# Mutating an antibody Fv against a DUF503 domain-containing protein

The target was a DUF503 domain-containing protein from Gammaproteobacteria.

Target sequence: MHIGILTMTFALPRCDSLKEKRQRMGGLHQRYGRHPAVAVCESGARDSLTTSEWTFVVTGPSVPEVESLRSEIEDRLQRGVDGRVTEAHREML

Starting Fv (heavy chain H: and light chain L:, each numbered sequentially): VH: EVQLVQSGAEVKKPGASVKVSCKASGYDFTPFLIHWVRQAPGQGLEWMGRIFPMIGIANYAQKFQGRVTMTRDTSISTAYMELSRLRSDDTAVYYCARQSLRYWGQGTLVTVSS VL: QSVLTQPPSVSEAPRQRVTISCSGSSSNFGKGKIHWYQQLPGKAPKLLIYYGMRRAAGVSDRFSGSKSGTSASLAISGLQSEDEADYYCAAQDSTTGETVFGGGTKLTVL

All structures and effects on binding here were estimates from a structure prediction model, not measurements.

## Trial 1: H:R98Y, H:R102Y and L:Y50H

In CDR-H3, H:Arg98 formed a salt bridge with target Glu53, while H:Arg102 paired with target Glu87 and lay against His89. Framework residue L:Tyr50 also met His89 and hydrogen-bonded to the target's Ala88 backbone. It seemed that H:R98Y, H:R102Y and L:Y50H together left predicted affinity far lower. The model could no longer place the antibody reliably. Lost charge pairing was a plausible cause, though no single mutation could be blamed. The starting design remained the template.

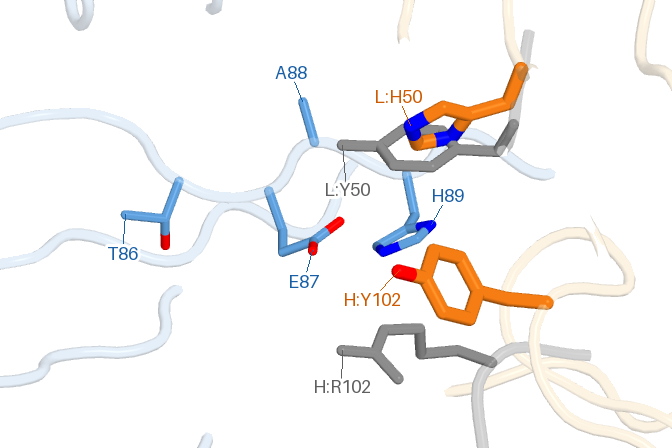
L:Y50H and H:R102Y near target Glu87, Ala88 and His89, with old side chains gray, new ones orange and target residues blue. The close-ups each come from a single predicted structure, whose polar contacts are dashed; a bond that most other predictions lack is treated as absent in the text.

## Trial 2: H:D28T

H:Asp28 in CDR-H1 rested on target Ser43, shared a backbone hydrogen bond with it and formed a salt bridge with Arg46. With H:D28T, binding rose, per the model. Threonine kept the Ser43 contacts without the salt bridge, and H:Met54 reached target Val57. Its β-branched side chain may have suited pairing with the target's strand. The mutation joined the template.

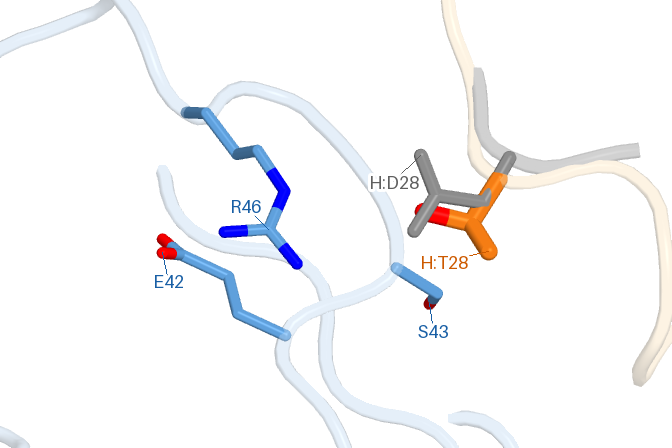
H:D28T beside target Glu42, Ser43 and Arg46.

## Trial 3: L:Y51R

L:Tyr51 in CDR-L2 leaned on target Arg90 and hydrogen-bonded to its backbone. Given L:Y51R, the antibody was expected to bind more strongly. Arginine formed a salt bridge with target Glu74 and took over the Ala88 backbone bond from L:Arg54, while H:Ser100 picked up the Arg90 backbone. These gains apparently outweighed having a like charge next to Arg90. The mutation was carried forward.

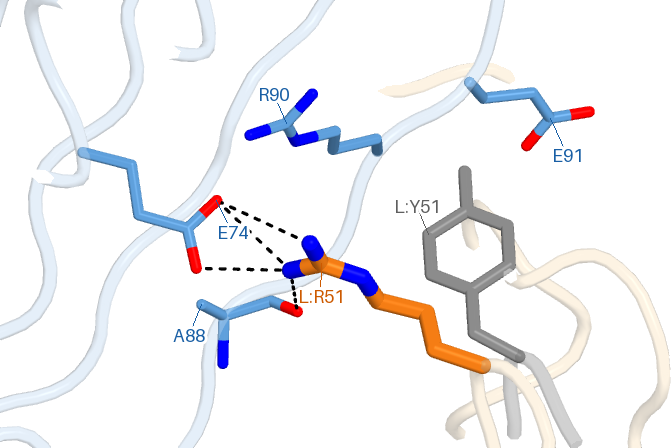
L:Y51R among target Glu74, Ala88 and Arg90.

## Trial 4: H:Q99L

H:Gln99 in CDR-H3 touched target Ile5 and Glu91 and hydrogen-bonded to Thr7. H:Q99L appeared to leave predicted affinity about where it was. Leucine settled against Thr7 and His89, and H:Arg50 lost its polar links to the target. New nonpolar contact may have offset the losses. The template was unchanged.

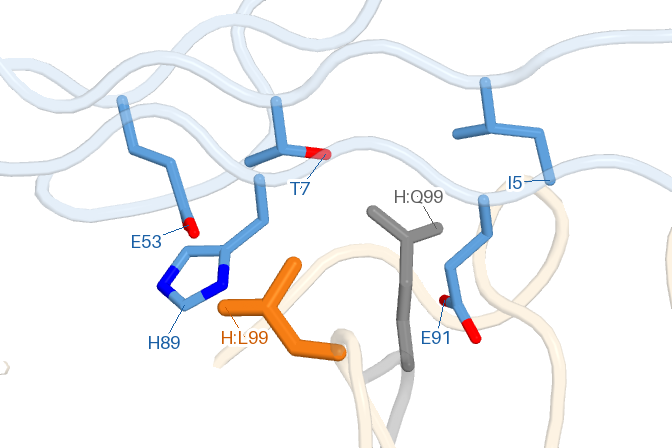
H:Q99L near target Ile5, Thr7, His89 and Glu91.

## Trial 5: H:R50N

H:Arg50 in CDR-H2 formed a salt bridge with target Glu91, bonded to the Met92 and Leu93 backbones and lay against Leu93. On trying H:R50N, binding held roughly steady, per the model. The shorter asparagine made no lasting target contact. Arginine's links at the flexible chain end had perhaps been worth little, since polar groups must shed water to pair up. The template kept arginine.

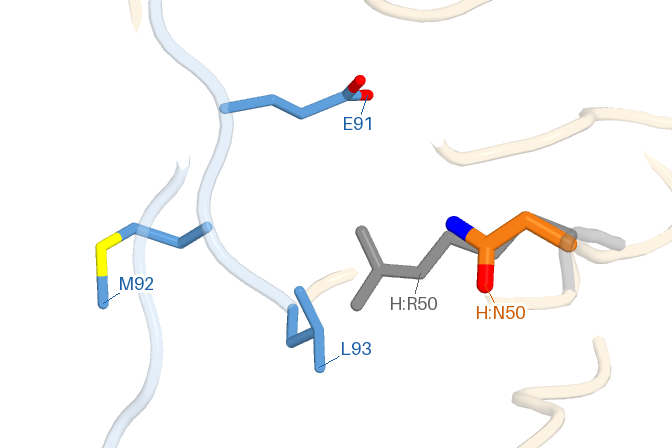
H:R50N beside target Glu91, Met92 and Leu93.

## Trial 6: L:Q92Y

L:Gln92 in CDR-L3 hydrogen-bonded to the backbone of target Met92. With L:Q92Y, the antibody was predicted to bind far less strongly. Tyrosine only grazed Met92 and Leu93, and H:Arg50 lost its Glu91 salt bridge. Since H:Arg50 had been dispensable, the likelier cause was a bulky ring that could not reproduce glutamine's hydrogen bond. The mutation was discarded.

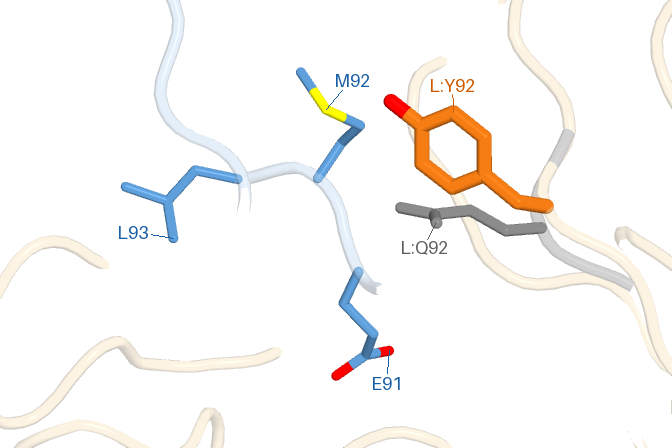
L:Q92Y near target Glu91, Met92 and Leu93.

## Trial 7: H:R50Y, H:Q99W and L:R51L

H:Arg50 engaged target Glu91 through Leu93, H:Gln99 met Ile5, Thr7 and Glu91, and L:Arg51 contacted Glu74, Ala88 and Arg90. It seemed that combining H:R50Y, H:Q99W and L:R51L lowered predicted affinity. The tyrosine touched only Leu93, while tryptophan bonded to Thr7 and spread across Thr9, Glu53 and His89. Leucine retained only the Arg90 contact. Losing the Glu74 salt bridge fitted the lesson of trial 3, but the effects could not be separated. None was kept.

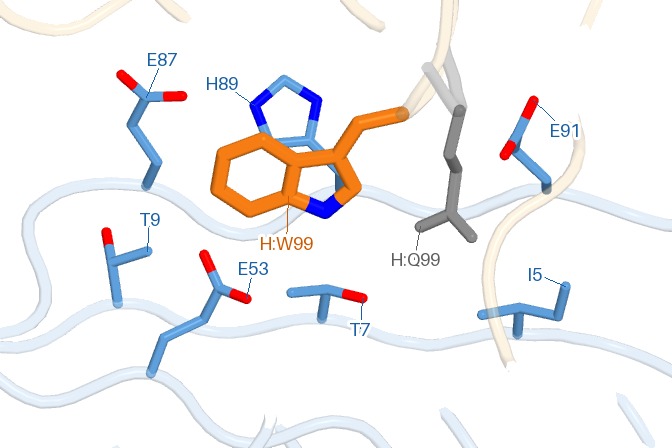
H:Q99W among target Thr7, Thr9, Glu53 and His89.

## Trial 8: H:R98W

The target contact of H:Arg98 was its salt bridge with Glu53. With H:R98W, binding dropped, per the model. Tryptophan found no stable partner, and H:Arg50 lost its polar links. H:Gln99 and H:Arg102 engaged Glu53 instead, but apparently could not make up for the original charge pair. The template stood.

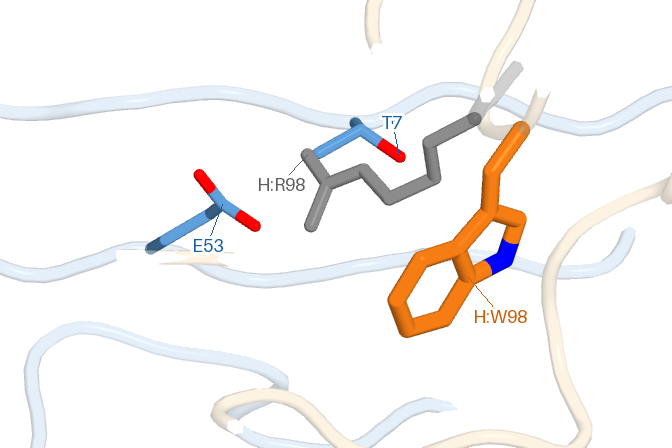
H:R98W near target Thr7 and Glu53.

## Trial 9: H:L33V

H:Leu33 in CDR-H1 sat against target Ile5, Glu91 and Leu93. Carrying H:L33V, the antibody was expected to bind about as strongly. Valine reached only Glu91, suggesting that a smaller nonpolar side chain sufficed here. Leucine stayed in the template.

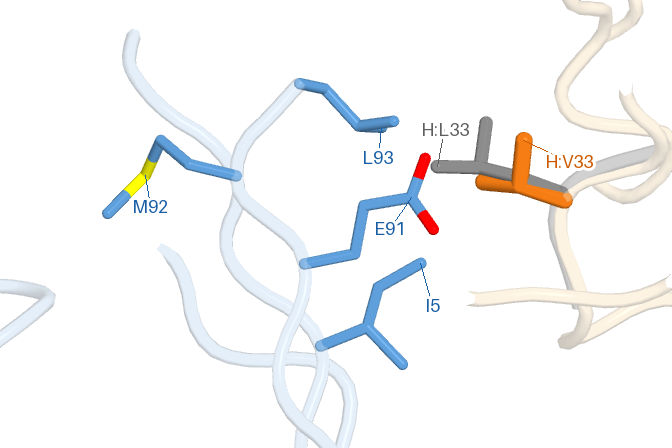
H:L33V beside target Ile5, Glu91 and Leu93.

## Trial 10: H:L33H

H:L33H replaced the same leucine, which spanned target Ile5, Glu91 and Leu93. It appeared to leave predicted affinity lower. Histidine hydrogen-bonded to Glu91 and still touched Leu93, but H:Phe52 lost target Val57 and H:Arg50 lost Leu93. Valine had given up Ile5 harmlessly, so the problem was more likely a polar ring disturbing a hydrophobic cluster. The mutation was not retained.

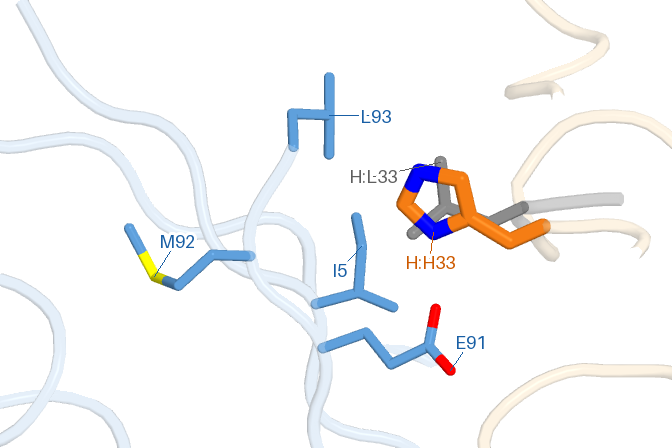
H:L33H near target Ile5, Glu91 and Leu93.

## Trial 11: H:P31L

H:Pro31 in CDR-H1 rested on target Thr55. When H:P31L was tried, modelled binding fell. Leucine contacted Cys41 and Ser43 instead, and both H:Leu33 and H:Phe52 lost target Ile5. The compact, rigid proline had probably helped seat the loop and its neighbours on the target's strands. The template kept it.

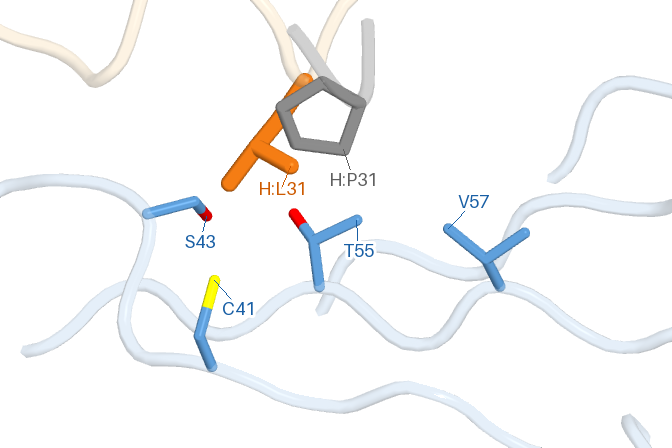
H:P31L among target Cys41, Ser43 and Thr55.

## Trial 12: H:M54V

H:Met54 in CDR-H2 only brushed target Val57. With H:M54V, the antibody was predicted to bind less strongly. Valine made no consistent contact, and H:Phe52 also lost Val57. Methionine may have supported that neighbour, though its own faint contact hardly explained the result. The mutation was dropped.

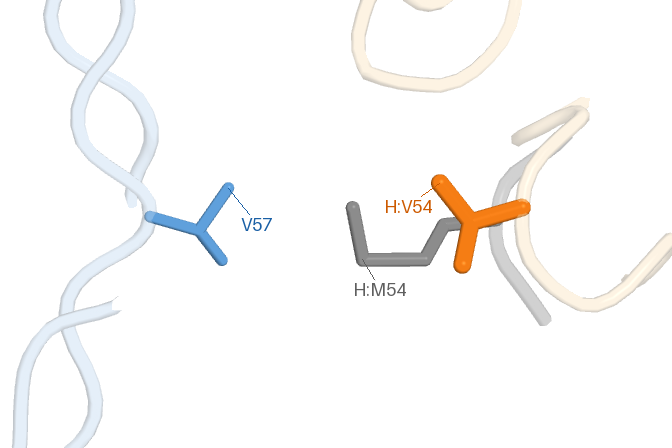
H:M54V near target Val57.

## Trial 13: H:R50F, H:F52L and L:R54G

H:Arg50 held target Glu91 through Leu93, and nearby H:Phe52 covered Ile5, Val57 and Leu93. L:Arg54 in CDR-L2 formed a salt bridge with target Glu74. Together, H:R50F, H:F52L and L:R54G seemed to leave predicted affinity much lower. The new phenylalanine and leucine touched only Leu93, and glycine lost hold of the target. Reduced hydrophobic cover and the missing charge pair could both have contributed. The template was unchanged.

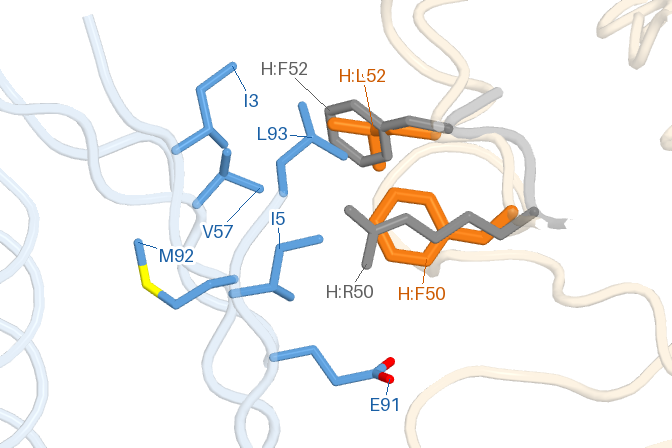
H:F52L and H:R50F near target Ile5, Val57, Glu91 and Leu93.

## Trial 14: L:A57L

L:Ala57 in CDR-L2 touched target Glu87 and hydrogen-bonded to it through its own backbone. With L:A57L, binding stayed about level, per the model. Leucine preserved both contacts, as might be expected where the main chain supplies the bond. Alanine remained in the template.

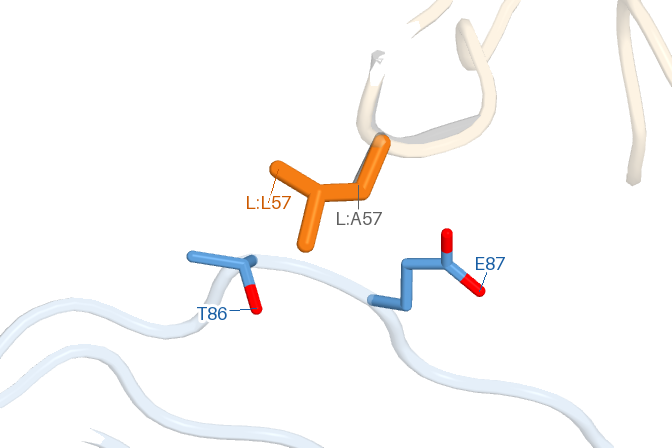
L:A57L beside target Thr86 and Glu87.

## Trial 15: H:R98L

H:R98L replaced the arginine that paired with target Glu53. So mutated, the antibody was expected to bind far less strongly. Leucine made no lasting contact, and H:Arg50 again lost its polar links. As with tryptophan, an uncharged side chain could not form the salt bridge, which pointed to a need for positive charge here. The mutation was discarded.

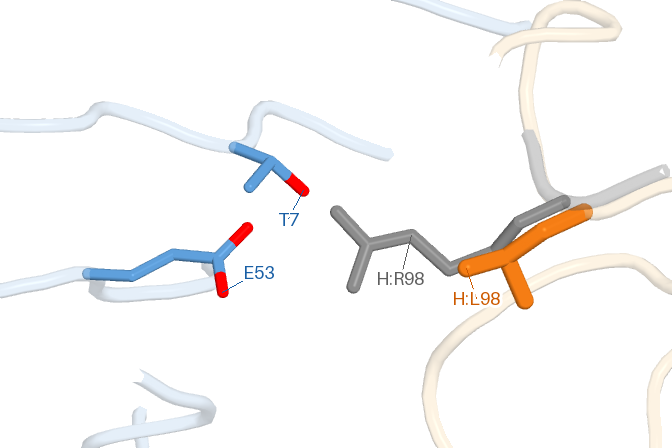
H:R98L near target Thr7 and Glu53.

## Trial 16: H:F32Q, H:Q99L and L:A56P

H:Phe32 in CDR-H1 lay over target Thr7, Ser43 and Glu53, and H:Gln99 met Ile5, Thr7 and Glu91. L:Ala56 in CDR-L2 just skimmed target Glu87. It seemed that H:F32Q, H:Q99L and L:A56P together raised predicted affinity. Glutamine hydrogen-bonded to Ser43, Glu53 and Thr55, leucine rested on Thr7, and proline remained marginal to the interface. An amide plausibly suited that polar patch better than a phenyl ring, and proline may have stiffened its loop. H:Q99L alone had made little difference, but neither of the others was tested singly. All three entered the template.

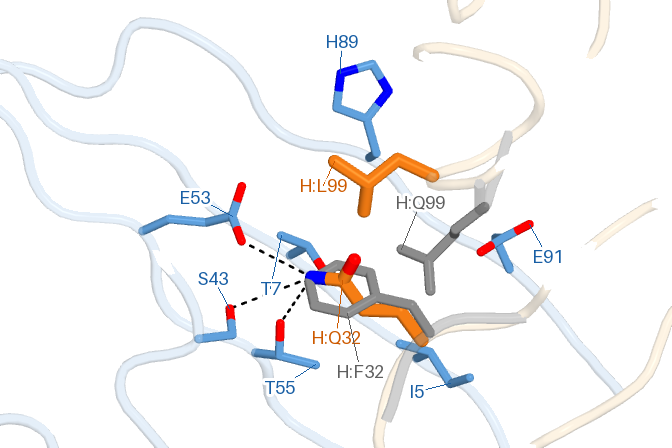
H:F32Q and H:Q99L among target Thr7, Ser43, Glu53 and Thr55.

## Trial 17: L:Y50L

L:Tyr50 lay against target His89 and hydrogen-bonded to the Ala88 backbone. On trying L:Y50L, modelled binding held about steady. Leucine kept the His89 contact without the hydrogen bond, while H:Leu99 gained contact and a backbone bond with His89. Those gains may have compensated, or the hydroxyl may have mattered little. The template kept tyrosine.

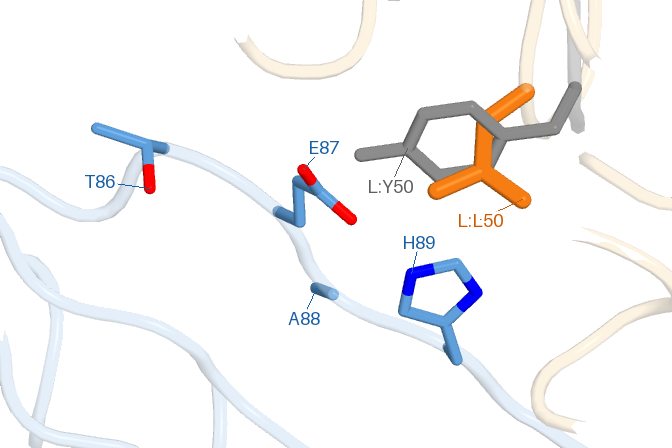
L:Y50L near target Glu87, Ala88 and His89.

## The resulting design

The best design came from trial 16 and carried H:D28T, H:F32Q, H:Q99L, L:Y51R and L:A56P. It was predicted to bind far better than the starting Fv, with a confidently modelled interface.

Final sequence: VH: EVQLVQSGAEVKKPGASVKVSCKASGYTFTPQLIHWVRQAPGQGLEWMGRIFPMIGIANYAQKFQGRVTMTRDTSISTAYMELSRLRSDDTAVYYCARLSLRYWGQGTLVTVSS VL: QSVLTQPPSVSEAPRQRVTISCSGSSSNFGKGKIHWYQQLPGKAPKLLIYRGMRRPAGVSDRFSGSKSGTSASLAISGLQSEDEADYYCAAQDSTTGETVFGGGTKLTVL

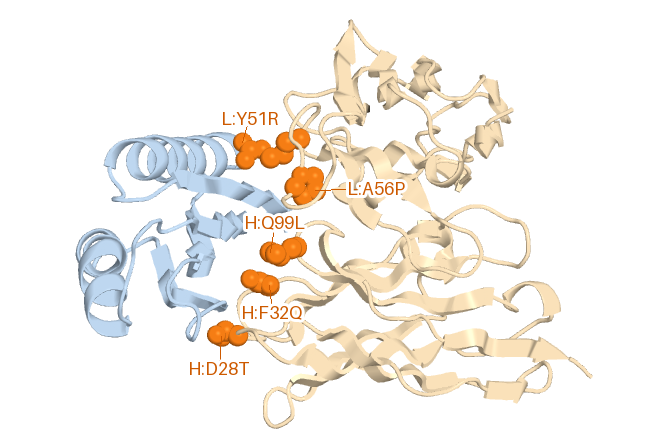
The whole final complex, with the target pale blue, the antibody pale orange and side chains that differ from the start as orange spheres.

## What the target wanted from a binder

The predictions favored positive charge facing the target's glutamates. L:Arg51 and L:Arg54 paired with Glu74, and H:Arg102 with Glu87, though only L:Arg51 was tested alone. Every design that replaced H:Arg98 fared worse, even though its Glu53 salt bridge was not evident in the final model.

They also favored polar groups matched to the target's strands: H:Thr28 at Ser43 and Arg46, L:Gln92 at the Met92 backbone and, as part of a combination, H:Gln32 at Ser43, Glu53 and Thr55. The hydrophobic patch of target Ile3, Ile5, Val57 and Leu93 was best served by keeping H:Phe52 and a nonpolar residue at H:33, apparently supported by H:Pro31 and H:Met54.

Asparagine at H:50 and leucine at H:99, L:50 or L:57 were tolerated without a clear predicted gain. The changes to avoid were uncharged residues at H:98, tyrosine at L:92, histidine at H:33, leucine at H:31 and valine at H:54.